A proline in a surface loop of the target was the landmark of this site: it followed directly on another proline, and its ring offered a rigid, nonpolar surface to rest against. The target was a nucleoplasmin-like domain-containing protein from Nyssaceae, possibly a single domain of it, and the binder was a nanobody of 112 residues.

Target sequence: MVFWGMEVQPGELSVCPMIRRGAKIYITQATLGDGPTEEKCILLCAGGRLRTPPIFLCSLPAGRKDSCPLNLEIDDEVIFSVAGERSIHISGFVRE

Starting nanobody: EVQLVESGGGLVQAGGSLRLSCVASGITIKNNQMAWYRQPPGNERDWVATILLNVTFYADSVKGRFTVSRDNAKNTLYLQMNSLEPEDTATYYCWDQDNNIWGQGTLVTVSS

Predicted starting complex, target first:
């Protein structure tokens, strides 16, 4: 297994990087990035074809909950975004 | 009483523009996940756009042509529709996903 992570910037769409055919990304944690102590940030996810609305993955009220466990398996194009003023780092691993 | 009221629909020529409004009363929408949906004649209701705080998502079919926005002081959600096509003909609905409240809809007809 190889470590994988990306920083999702607030207010923009971040396309999950292309992985080679047959590999999957397993996302296990979201962690609030630096910024104002009392900011709440929401991690959102949508399919890359944008035919359905985005889904909440987790809400991180800064100063109360700065990280959240995830159990995502990604094998197709996915778009991430953060509602709020801070970035969210998502991390996990790649496995074939 | 809690309600969402859409307005701004009408008849427009292909290539034209319209701006739809959705005025909320009885609730405050600034922190809510708000969406626009549309129902073409004889078809199912389709997702158009979503806004939550500073993030917007658009269905691929309207990306680059439509813009969702919110005026918190007026408690109003907007949909700016540009470069309209006959395929955009539908009744457009505003939805507050947090409270699961729909508006009554406003009809948009795009003629060729």
């Amino acid at each position: 297994m190889v470590f994988w992570g990306m920083e999702v910037q607030p207010g923009e769409l971040s396309v999950c990087p292309m992985i080679r055919r047959g590999a999957k990304i397993y996302i296990t944690q979201a962690t609030l990035g630096d910024g104002p102590t009392e900011e709440k940030c929401i991690l959102l996810c949508a399919g890359g074809r944008l035919r359905t609305p985005p889904i909440f993955l987790c809400s991180l009220p800064a100063g109360r909950k700065d990280s959240c466990p995830l159990n995502l398996e990604i094998d197709d194009e996915v778009i991430f975004s953060v509602a709020g003023e801070r970035s969210i780092h998502i991390s996990g691993f790649v496995r074939e | 009483e809690v309600q969402l009221v859409e307005s701004g629909g009408g008849l427009v020529q292909a290539g034209g523009s319209l701006r739809l409004s959705c005025v909320a009363s009885g609730i405050t929408i600034k922190n809510n996940q708000m969406a626009w949906y549309r129902q073409p004649p004889g078809n199912e209701r389709d997702w158009v756009a979503t806004i939550l705080l500073n993030v917007t998502f658009y269905a691929d079919s309207v990306k680059g042509r439509f813009t969702v926005s919110r005026d918190n002081a007026k408690n109003t959600l907007y949909l700016q529709m540009n470069s309209l096509e006959p395929e955009d003909t539908a009744t457009y609905y505003c939805w507050d996903q947090d409270n699961n409240i729909w508006g009554q809809g406003t009809l948009v007809t795009v003629s060729s």

Residues are numbered sequentially along each chain, not by an antibody scheme. All structures and effects on binding described here were computed, and none was measured.

The landmark proline was the target's P54, met by the nanobody's W47, T50 and F57. Most of the starting interface came from CDR2, which lay against target strands carrying L44, A46, S81 and A83, while framework residues W47 and D60 engaged the target loop from L50 to P54. Each candidate carried one nanobody mutation and was compared with the reference, the best design so far.

## Candidate 1: V55W

V55W, in CDR2, was predicted to weaken binding. Valine had rested against the target's A83, and with tryptophan there was no reliable model of the complex from which to read new contacts. The large indole ring may have been too much for a space that suited valine.

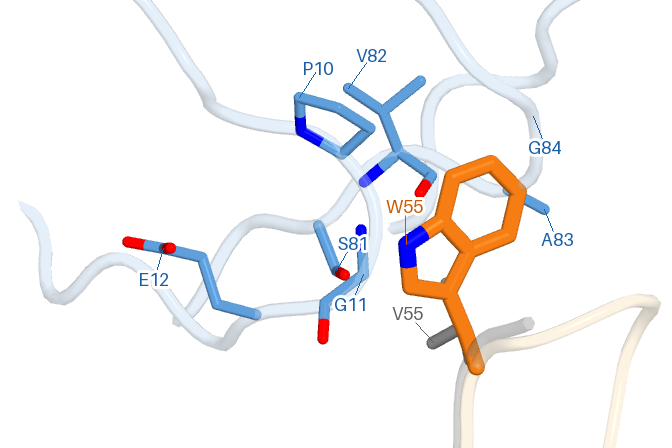
V55W, laid onto the earlier design's pose near target G11, S81 and A83, with the old side chain in gray, the new one in orange and target residues in blue. Each close-up shows one of several predicted models, with close polar atoms joined by dashes; only those that persist from model to model count as bonds in the text.

## Candidate 2: N54H

Predicted binding weakened with N54H. This CDR2 asparagine had formed a hydrogen bond to the backbone of the target's G84, whereas the histidine variant could not be placed with confidence. Histidine can also form hydrogen bonds, but its ring presumably held the polar atoms in a less suitable position.

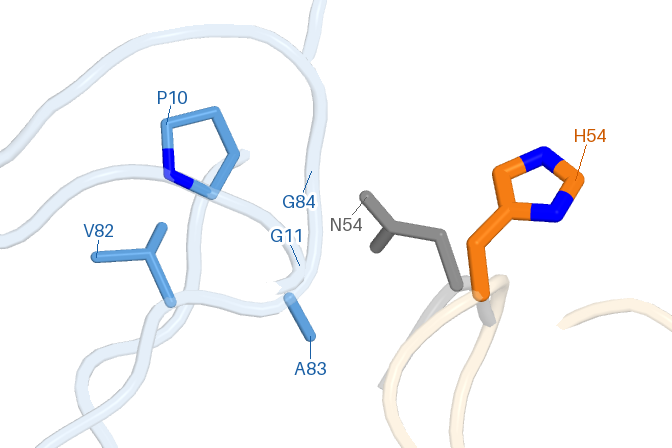
N54H beside target P10, A83 and G84.

## Candidate 3: N54Y

Tyrosine at the same position, N54Y, was also predicted to weaken binding. The model gave no dependable arrangement of the two chains. Tyrosine's hydroxyl lies much farther from the main chain than asparagine's amide, so it probably could not take over the bond to target G84.

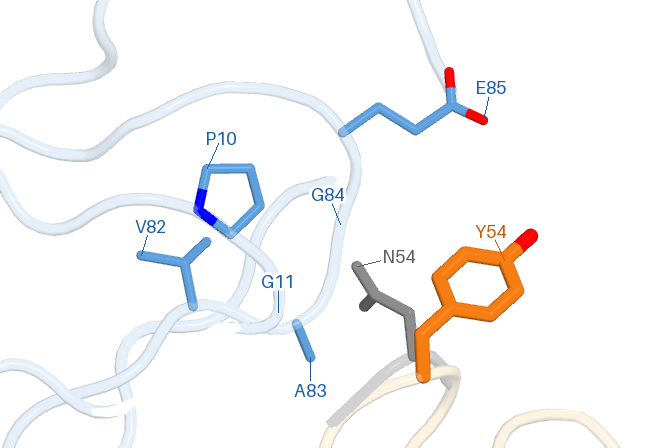
N54Y with target A83, G84 and E85.

## Candidate 4: V55I

V55I was expected to weaken binding. Isoleucine keeps valine's branched, nonpolar character and adds just one carbon, yet the contact with target A83 gave way to an uncertain complex. Taken with the tryptophan result, this suggested little spare room at the position.

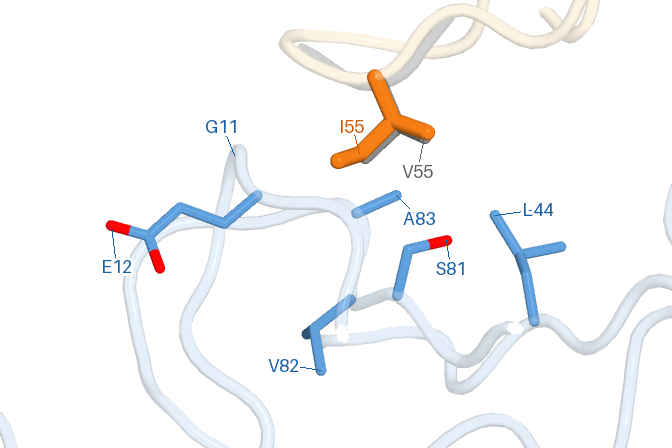
V55I among target G11, L44, S81 and A83.

## Candidate 5: T50I

The CDR2 mutation T50I weakened binding in the prediction. Threonine had lain against the target's P54, and the isoleucine variant found no convincing binding mode. More hydrocarbon might seem a natural match for a proline ring, but the added bulk or the lost hydroxyl may have outweighed any benefit.

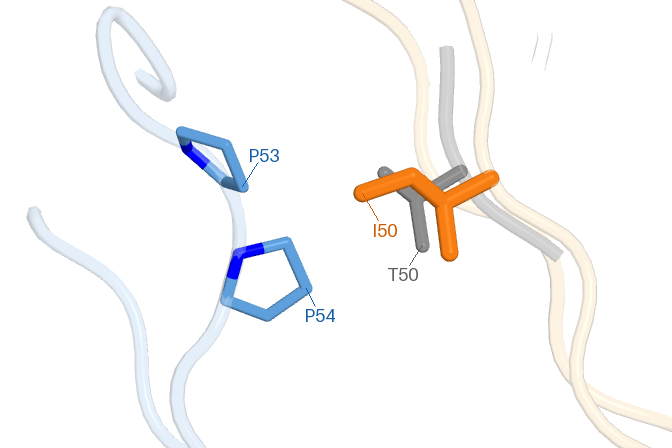
T50I next to target P53 and P54.

## Candidate 6: L52W

For L52W, the calculation pointed to weaker binding. The CDR2 leucine had nestled among the target's I42, L44, F56 and A83, a thoroughly nonpolar patch. With tryptophan, the placement of the nanobody became unreliable. A broad, flat ring probably fitted this patch less well than leucine's branched tip.

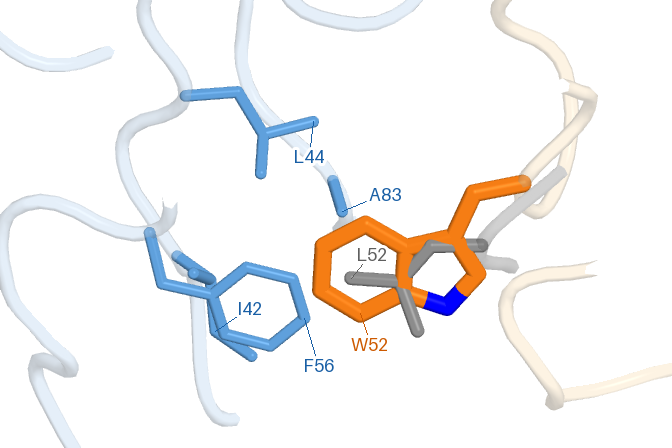
L52W facing target I42, L44, F56 and A83.

## Candidate 7: F57H

F57H left predicted binding about the same. In CDR2, phenylalanine had covered the target's L13, L44, A46, P54 and S81. Histidine kept L13 and P54, lost L44 and A46, and formed a hydrogen bond to S81; elsewhere, the nanobody's D60 gained a packing contact with target L50. These gains plausibly offset the lost nonpolar contact. With no net advantage, F57 was retained.

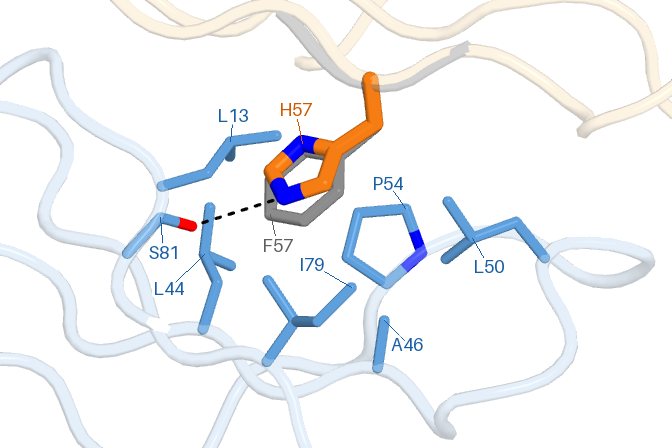
F57H with target L13, L44, A46, P54 and S81.

## Candidate 8: L53F

Weaker binding was predicted for L53F. The CDR2 leucine had leaned on the target's A83, and the phenylalanine variant yielded no trustworthy complex. Both side chains are hydrophobic, so the likelier difficulty was shape, with a stiff ring adapting poorly to the surface around the small alanine.

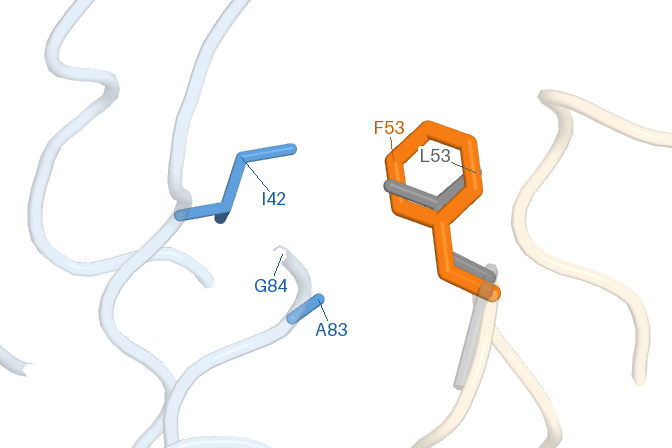
L53F near target I42, A83 and G84.

## Candidate 9: V55F

V55F lowered the predicted binding strength. As with tryptophan and isoleucine, the model could not settle on a complex once the valine against target A83 was replaced. Every replacement had been larger than valine, which made crowding a reasonable common explanation.

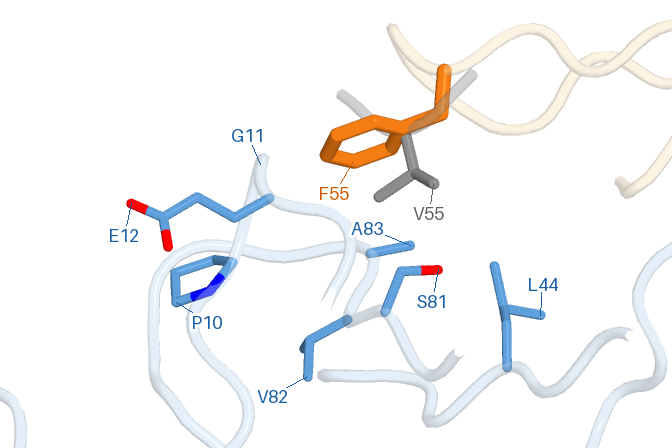
V55F beside target G11, S81, V82 and A83.

## Candidate 10: N54V

N54V was computed to weaken binding. Valine has no side-chain group able to bond to the backbone of target G84, and its complex was too uncertain to interpret. Because valine is close to asparagine in size, bulk alone was unlikely to explain the sensitivity of this position.

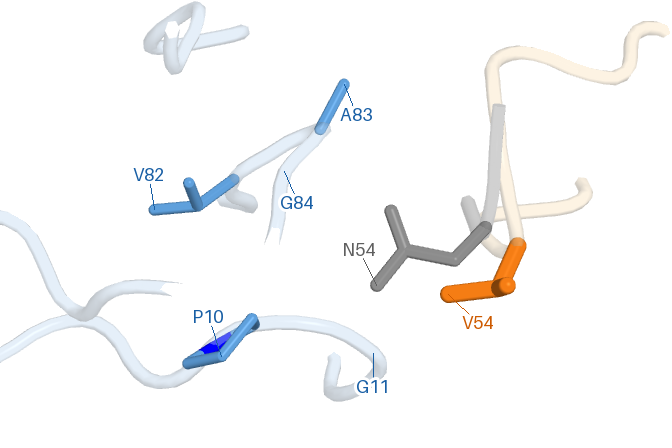
N54V with target V82, A83 and G84.

## Candidate 11: L52P

With L52P, modelled binding weakened. Leucine's contacts with target I42, L44, F56 and A83 had no counterpart that could be read with confidence. Proline reaches less far and restricts the backbone, so it may have both left the patch uncovered and distorted CDR2. Neither a larger nor a smaller residue had matched leucine.

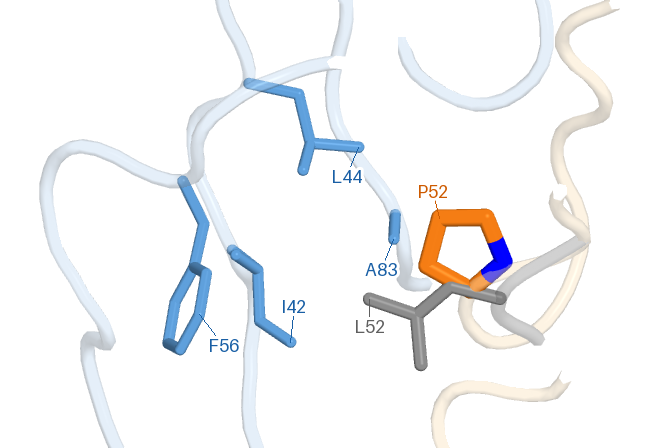
L52P opposite target I42, L44, F56 and A83.

## Candidate 12: N54W

The prediction for N54W was a weakening of binding. No well-defined complex emerged. Tryptophan carries a hydrogen-bond donor, but within a large fused ring that was unlikely to reproduce asparagine's short reach to target G84.

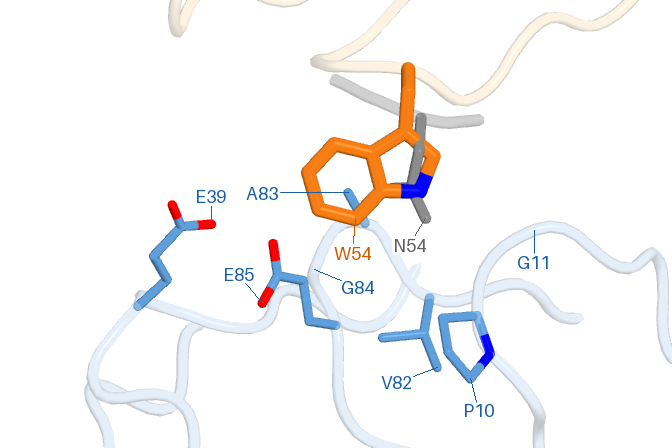
N54W near target P10, E39, G84 and E85.

## Candidate 13: N54F

N54F, too, was predicted to weaken binding. Phenylalanine offered no polar group for the backbone of target G84, and the nanobody's position was again uncertain. The replacements at this site, polar and nonpolar alike, suggested a need for asparagine's particular bonding geometry, or perhaps for its ease in adopting tight turns.

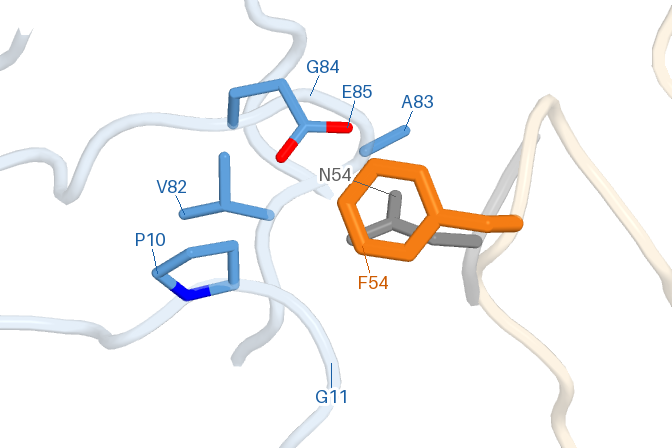
N54F beside target P10, A83, G84 and E85.

## Candidate 14: N100K

N100K, in CDR3, was predicted to strengthen binding. Neither the asparagine nor the lysine made a consistent contact with the target, so the contacts did not explain the gain. An indirect effect of the added positive charge, or a change in the loop's conformation, was possible. This candidate became the reference.

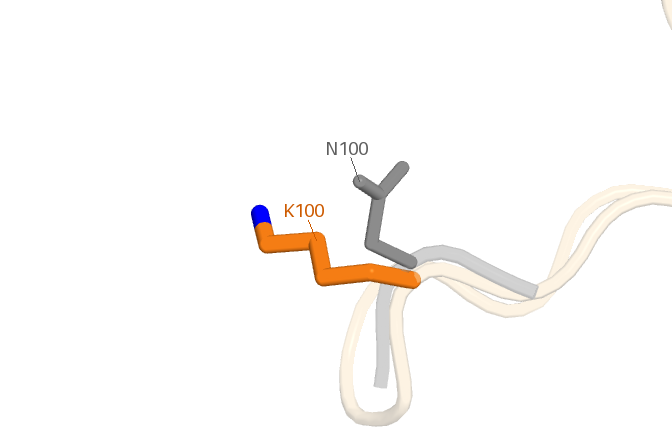
N100K, with no target residue close enough to be drawn.

## Candidate 15: T56V

Added to N100K, the CDR2 mutation T56V strengthened predicted binding further. Threonine had only grazed the target's L13, and valine did the same, leaving no new contact to account for the result. Exchanging a hydroxyl for a methyl group preserves the shape, and may have helped support the neighbouring V55 and F57 of the nanobody. The reference now carried T56V+N100K.

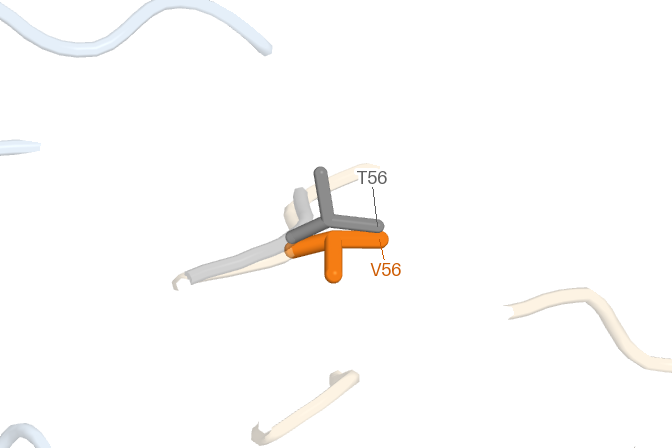
T56V, with no target residue near enough to appear.

## Candidate 16: Q33M

Q33M, in CDR1, was predicted to strengthen binding by a large margin. In the reference, glutamine only brushed the target's P54 and F56, whereas methionine settled against P54. Methionine is similarly long and flexible but lacks the polar amide, so it could probably cover the proline ring without the cost of stripping water from a polar group. The mutation was kept, making Q33M+T56V+N100K the reference.

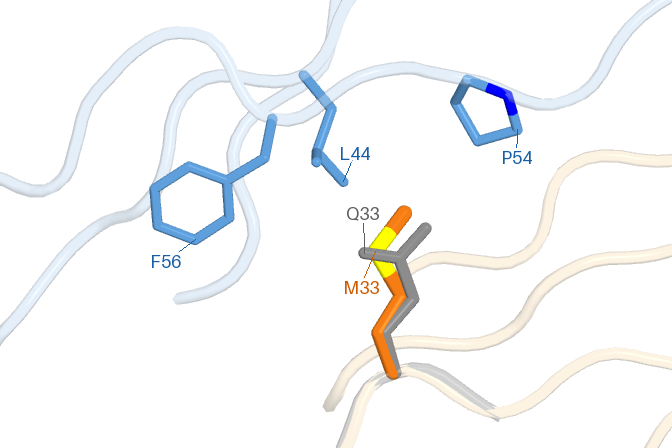
Q33M with target L44, P54 and F56.

## Candidate 17: Y58F

Y58F made no appreciable difference to predicted binding. This CDR2 tyrosine had made only glancing contact with the target's L50, as did phenylalanine. The hydroxyl apparently contributed little to the interface, and the reference kept Y58.

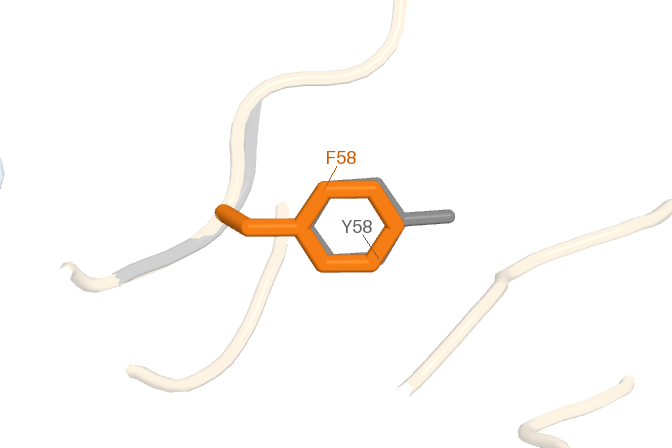
Y58F, with no target residue within drawing range.

## Candidate 18: N32D

Predicted binding was essentially unchanged by N32D. In this CDR1 position, neither asparagine nor aspartate maintained contact with the target, which probably explained why a new negative charge mattered so little. The mutation was not carried forward.

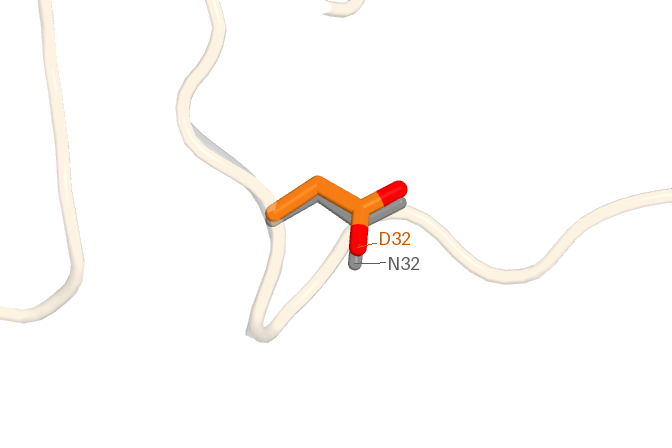
N32D, with no target residue close enough to be shown.

## The resulting design and its site

The best design overall was Q33M+T56V+N100K. It was predicted to bind far more strongly than the starting nanobody, and its interface was modelled with confidence.

Final nanobody: EVQLVESGGGLVQAGGSLRLSCVASGITIKNNMMAWYRQPPGNERDWVATILLNVVFYADSVKGRFTVSRDNAKNTLYLQMNSLEPEDTATYYCWDQDNKIWGQGTLVTVSS

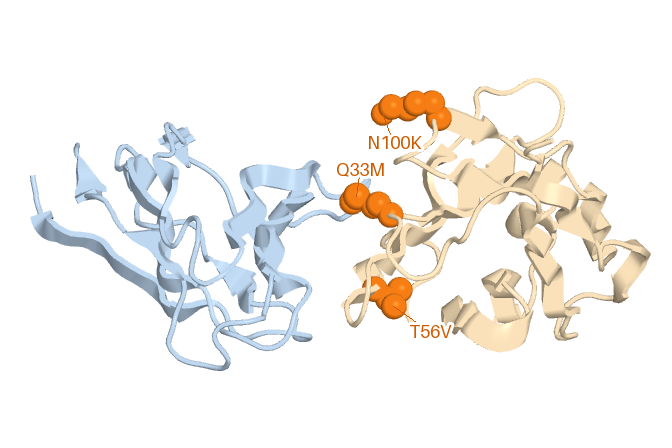
The whole final complex, with the target in pale blue, the nanobody in pale orange and the side chains that differ from the start as orange spheres.

The predictions favored close, mostly nonpolar cover of the target's P54, supplied by the nanobody's M33, W47, T50 and F57. Methionine at position 33 gave the largest predicted gain, while position 50 did better with threonine than isoleucine. Position 57 accepted either phenylalanine or a histidine bonding to target S81. Framework W47 lay along the target loop from L50 to P54, and D60 formed a backbone-to-backbone hydrogen bond with target L50, although neither was varied.

On the target's strands, the models preferred aliphatic side chains of modest size: the nanobody's L52 against I42, L44 and A83, its L53 against A83, and its V55, which in the final complex reached G11, L44, S81 and A83. Position 54 called for asparagine, bonded to the backbone of target G84. Valine at 56 and lysine at 100 were also favored, for reasons the contacts did not reveal.

The changes to avoid, according to the predictions, were aromatic rings anywhere in nanobody positions 52 to 55, proline at 52, even slight enlargement of V55, and replacement of N54. This target appeared to reward a compact, closely fitted CDR2 together with a flexible, nonpolar side chain resting on its exposed proline.